Biochemist: The site on this target includes a phenylalanine on a strand, with a glycine beside it and lysines and acids close by. The target is a lysozyme from Enterobacteriaceae, a family of enzymes that cut bacterial cell walls.

Target sequence: MSIETDVIELLKKLEGTKQYQTKMKYFRNGMFHIYKDSEGFETIGYGHLVKQSERSKFVNGITEQQADQLLLVDYQKAKRDADSFNLDLPERWNALVSILVFQLGKAGYSKFVKHLAALKNRNYATAIVELKNSKLYQQTPNRIDQLLYWVTN

The binder is an antibody Fv, with VH as the heavy chain and VL as the light chain, each numbered sequentially from its own first residue.

Starting design: VH: EVQLVESGGDLVKPGGSLKLSCAASGFDSNRDTDSWVRQTPDKRLEWVATILSDQRFTYYPDTVKGRFTISRDNAKNTLYLQMSSLKSEDTAMYYCTRRDRWNRIPMPGFSYWGQGTSVTVSS VL: NIMMTQSPSSLAVSAGEKVTMNCKSSQSLFSLLDQQNYLAWYQQKPGQSPKLLIYWASTRESGVPDRFTGSGSGTDFTLTISSVQTEDLAVYYCHQYLDPEQLTFGGGTKLEIK

What does the binder do with that phenylalanine?

Structural biologist: That is F41 of the target. In the model, L52 and D54 in CDR-H2 of VH lie against it, and so does R101 in CDR-H3. The rest of CDR-H3 reaches toward F102, Q103 and L104 of the target, while VL covers Y20, S38 and Q139. All of this is computed: the poses are models, and whether a change helps or hurts binding is a prediction that no experiment has checked.

Biochemist: Start with VH, R to Q at position 104, in CDR-H3. Is this variant predicted to gain or lose affinity for the target?

Structural biologist: It is predicted to lose affinity, so the starting design stays the running best. R104 hydrogen-bonds to the backbone of target G47 and F102 and lies along F102 and Q103. Q104 keeps the G47 bond and some contact with F102, but loses the rest. Glutamine is shorter and uncharged, which probably leaves it with less reach here.

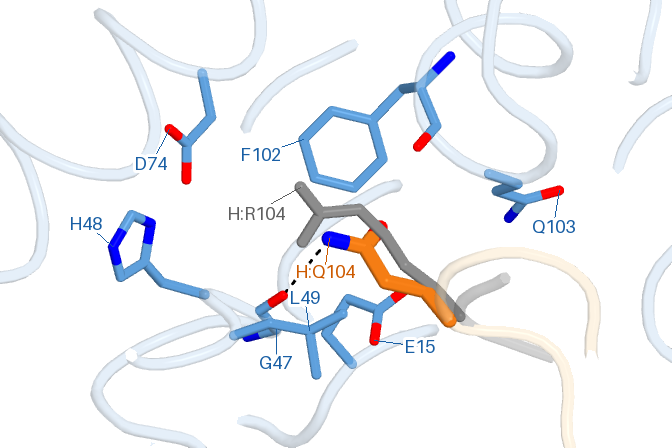
Close-up of R to Q at position 104 of VH, with target residues G47, F102 and Q103 among those drawn. Throughout, dashed lines are the polar contacts of just the one model drawn; the discussion ignores those that don't recur across predictions.

Biochemist: Now VL, L to I at position 33, in CDR-L1. True or false: this variant is predicted to outperform the running best.

Structural biologist: False; it is predicted to underperform, and the running best is unchanged. L33 rests against E15 and Y20 of the target. I33 touches those two and also L14 and G16, so the local contacts look fuller, not poorer. They don't explain the result.

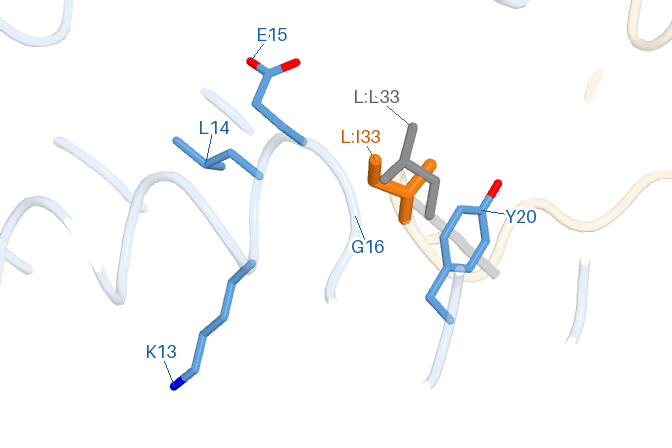
Close-up of L to I at position 33 of VL, with target residues L14, E15, G16 and Y20 among those drawn.

Biochemist: Take Y to S at position 55 of VL, a framework residue. Is the variant predicted to be better, worse, or the same?

Structural biologist: About the same, so it isn't carried forward. Y55 hydrogen-bonds to the backbone of target Q138 and lies against Q139, while S55 makes no steady contact. Since losing both costs nothing overall, the tyrosine probably adds little net binding in the model.

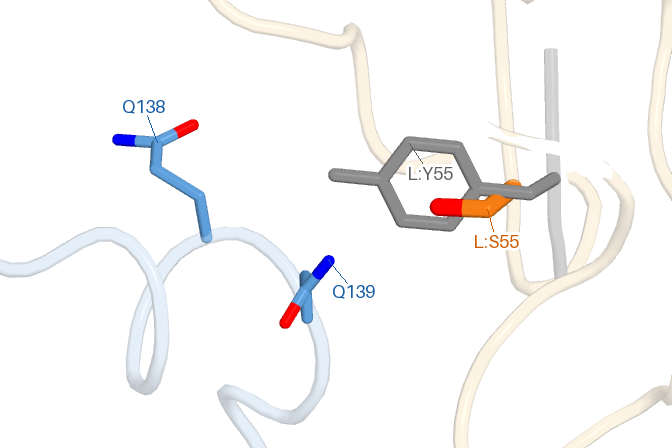
Close-up of Y to S at position 55 of VL, with target residues Q138 and Q139.

Biochemist: Next, two substitutions together: Y to W at position 59 of VH, in CDR-H2, and Y to E at position 38 of VL, in CDR-L1. Suppose both were present. Would this be a poorer binder of the target?

Structural biologist: Yes, a much poorer one by prediction, and the running best stands. Y59 touches K36 and G40 of the target and hydrogen-bonds to the G40 backbone; W59 keeps only the contact with G40. On VL, Y38 covers S38 of the target, which E38 merely grazes. Lost polar contact at 59 may contribute, but the pair can't tell us which substitution does the harm.

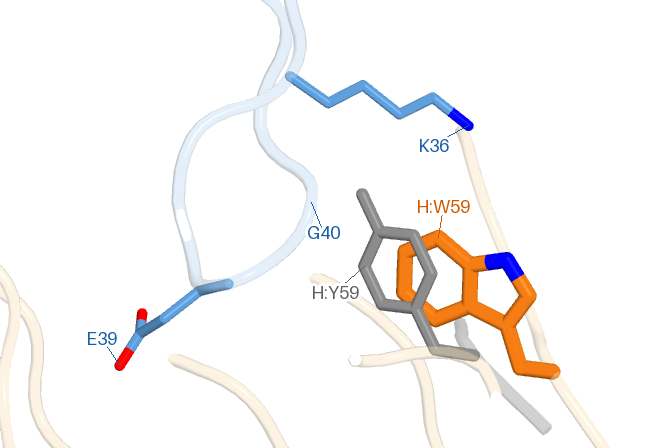
Close-up of Y to W at position 59 of VH, with target residues K36, E39 and G40.

Biochemist: Then L to R at position 52 of VH, in CDR-H2. Is affinity predicted to rise or fall?

Structural biologist: It is predicted to fall, and by a large margin, so L52 stays. That leucine sits against G40 and F41 of the target. For R52 the model settles on no reliable placement, so there are no new contacts to read. A plausible reason is that a charged side chain is a poor replacement for a greasy one against F41.

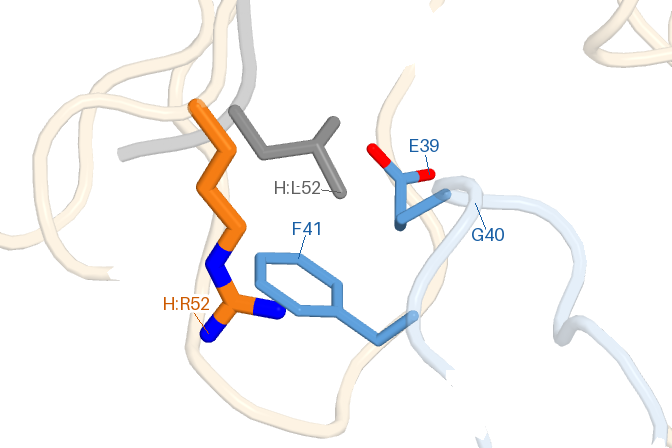
Close-up of L to R at position 52 of VH, laid onto the earlier design's pose, with target residues E39, G40 and F41.

Biochemist: Consider R to D at position 101 of VH, in CDR-H3. True or false: it is predicted to outperform the running best.

Structural biologist: False; it is predicted to fall far short, and R101 is retained. R101 forms a salt bridge with D37 of the target and lies against E39 and F41. The variant gives no trustworthy pose, but the charge argument is simple: an aspartate would face acids, so repulsion likely replaces attraction.

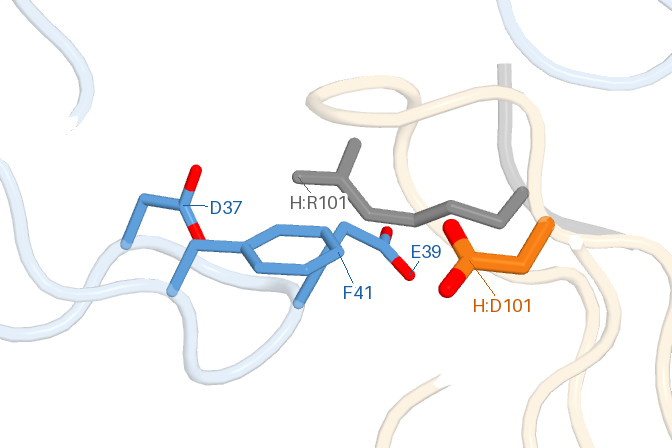
Close-up of R to D at position 101 of VH, with target residues D37, E39 and F41.

Biochemist: N to L at position 103 of VH, also in CDR-H3: better, worse, or the same, by prediction?

Structural biologist: Better, so this variant becomes the running best. N103 hydrogen-bonds to the backbone of target Q103 and touches L104. L103 gives up that side-chain bond but rests on L49, L104 and G105, while its own backbone bonds with the backbone of Q103 and L104. A nonpolar side chain probably suits this leucine-lined patch. Elsewhere, R56 and R101 of VH gain salt bridges with E42 and E39.

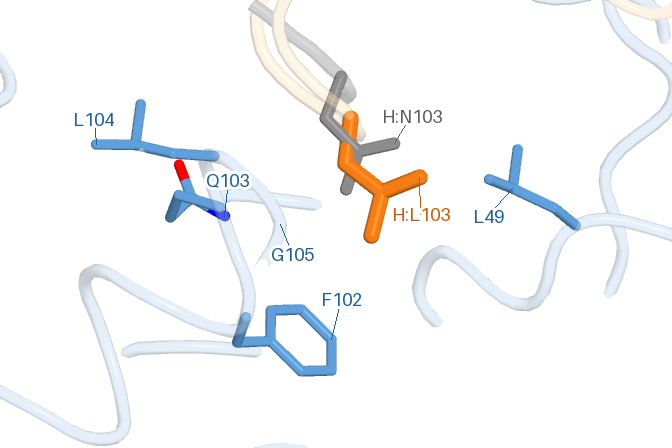
Close-up of N to L at position 103 of VH, with target residues L49, Q103, L104 and G105 among those drawn.

Biochemist: With L103 in place, take Y to N at position 55 of VL. Would this be a poorer binder?

Structural biologist: No, about as good as before by prediction, so Y55 remains. In the running best, Y55 lies against target Q139, and N55 makes no steady contact. The neighboring W56 of VL now touches Q139, which may offset the loss.

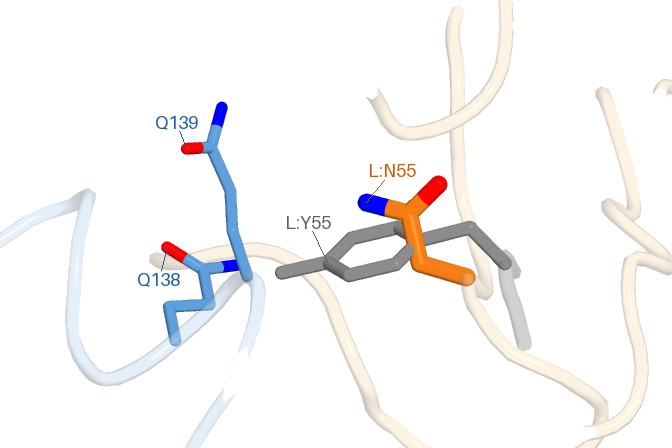
Close-up of Y to N at position 55 of VL, with target residues Q138 and Q139.

Biochemist: Back in CDR-H2, Y to N at position 59 of VH. Does the prediction show a gain or loss of affinity?

Structural biologist: A loss, so the running best keeps Y59. The tyrosine hydrogen-bonds to K36 and to the G40 backbone of the target, and covers both residues. N59 only brushes K36. Asparagine is smaller and has no aromatic ring, so it probably can't fill the same role.

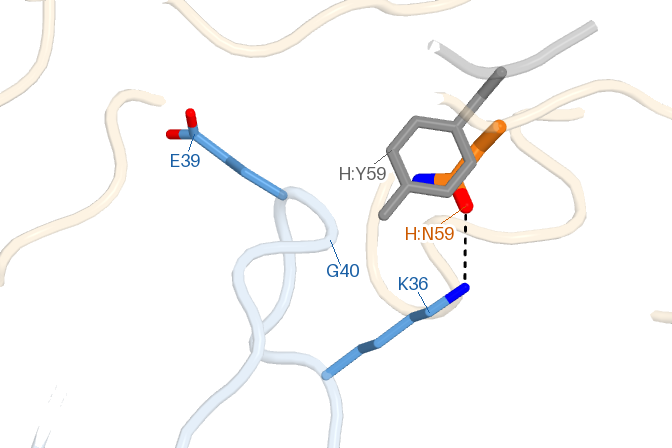
Close-up of Y to N at position 59 of VH, with target residues K36, E39 and G40.

Biochemist: D to T at position 28 of VH, in CDR-H1. True or false: this variant is predicted to outperform the running best.

Structural biologist: False; the two are predicted to tie, and D28 is kept. D28 makes a salt bridge with K111 of the target, while T28 scarcely reaches it. The model seems to give that charge pair little net value.

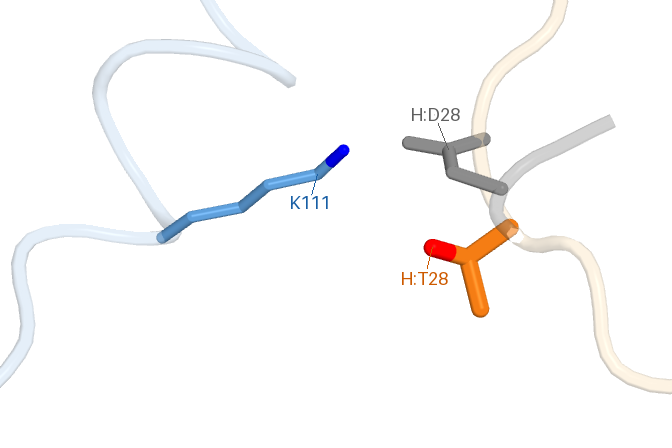
Close-up of D to T at position 28 of VH, with target residue K111.

Biochemist: Another pair, both in VL: D to W at position 34, in CDR-L1, and D to S at position 99, in CDR-L3. Better, worse, or the same, by prediction?

Structural biologist: Better, and the pair is carried forward as the new running best. Neither aspartate has a steady contact with the target. W34 lies against T140 and R143, whereas S99 only skims S38. A broad aromatic beside R143 is a likely source of the gain, but the two substitutions arrive together, so the credit stays shared.

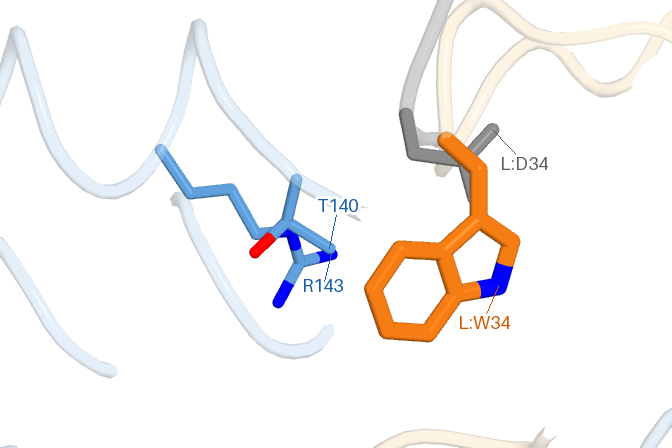
Close-up of D to W at position 34 of VL, with target residues T140 and R143.

Biochemist: In CDR-H3 of VH, combine W to Y at position 102 with M to N at position 107. Would that make a poorer binder?

Structural biologist: No, about as good as before by prediction, so W102 and M107 stay. W102 touches L104, G108, F112 and L136 of the target and hydrogen-bonds to Q139. Y102 keeps the first three, perhaps because it is still aromatic. M107 lies on K135 and Q139; N107 instead offers a backbone hydrogen bond to E39. One change could be masking the other.

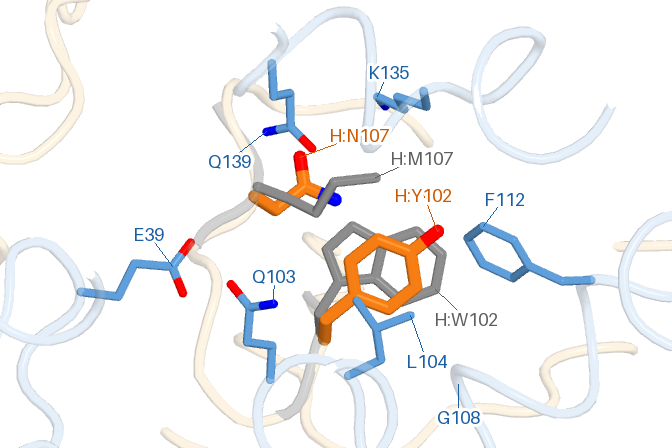
Close-up of W to Y at position 102 and M to N at position 107 of VH, with target residues L104, F112, K135 and Q139 among those drawn.

Biochemist: S to K at position 99 of VL, in CDR-L3: is it predicted to gain or lose affinity?

Structural biologist: Neither; predicted affinity is unchanged, and S99 stays. Serine and lysine alike just graze S38 of the target, so this position probably has little influence.

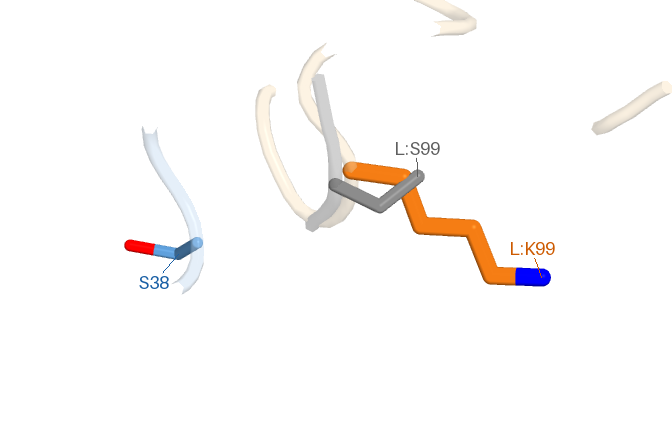
Close-up of S to K at position 99 of VL, with target residue S38.

Biochemist: One more pair: Y to Q at position 59 of VH and W to M at position 56 of VL, in CDR-L2. True or false: it is predicted to outperform the running best.

Structural biologist: False; it is predicted to underperform, and the running best holds. Y59 loses its bonds to K36 and the G40 backbone, as Q59 has no steady contact. W56 hydrogen-bonds to the backbone of target Q139, and M56 finds nothing steady. Methionine can't readily replace that polar contact, but the blame can't be divided between the two.

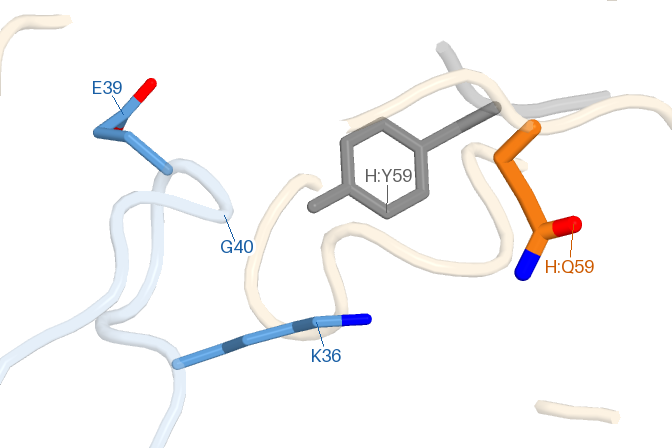
Close-up of Y to Q at position 59 of VH, with target residues K36, E39 and G40.

Biochemist: So which design finishes on top?

Structural biologist: The one carrying N to L at position 103 of VH, with D to W at position 34 and D to S at position 99 of VL. It is predicted to bind far better than the starting design.

Final design: VH: EVQLVESGGDLVKPGGSLKLSCAASGFDSNRDTDSWVRQTPDKRLEWVATILSDQRFTYYPDTVKGRFTISRDNAKNTLYLQMSSLKSEDTAMYYCTRRDRWLRIPMPGFSYWGQGTSVTVSS VL: NIMMTQSPSSLAVSAGEKVTMNCKSSQSLFSLLWQQNYLAWYQQKPGQSPKLLIYWASTRESGVPDRFTGSGSGTDFTLTISSVQTEDLAVYYCHQYLSPEQLTFGGGTKLEIK

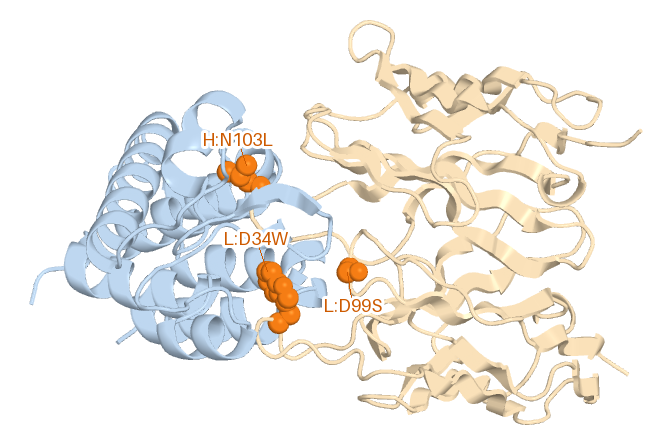
The whole final complex, target pale blue and binder pale orange, with the side chains that differ from the start as orange spheres.

Biochemist: What does this target want from a binder?

Structural biologist: The predictions favor a greasy residue at VH 52 against G40 and F41, and arginine at VH 101 facing D37 and E39. Arginine in the first place or an acid in the second is predicted to be very costly. At VH 103, leucine is favored over asparagine beside L49 and L104. At VH 104, arginine is favored over glutamine near G47, F102 and Q103.

Tyrosine at VH 59 looks valuable over K36 and G40: asparagine alone is predicted to be worse, and tryptophan and glutamine each appear in a losing pair. On VL, leucine is favored over isoleucine at 33, for reasons the contacts don't show. Tryptophan at 34, near T140 and R143, is promising but untested apart from its partner at 99.

Other positions look forgiving: VL 55 accepts serine or asparagine, VH 28 accepts threonine, and VL 99 takes serine or lysine equally well. The thing to avoid is counting contacts as if each were worth the same, since in these predictions some vanish at no cost.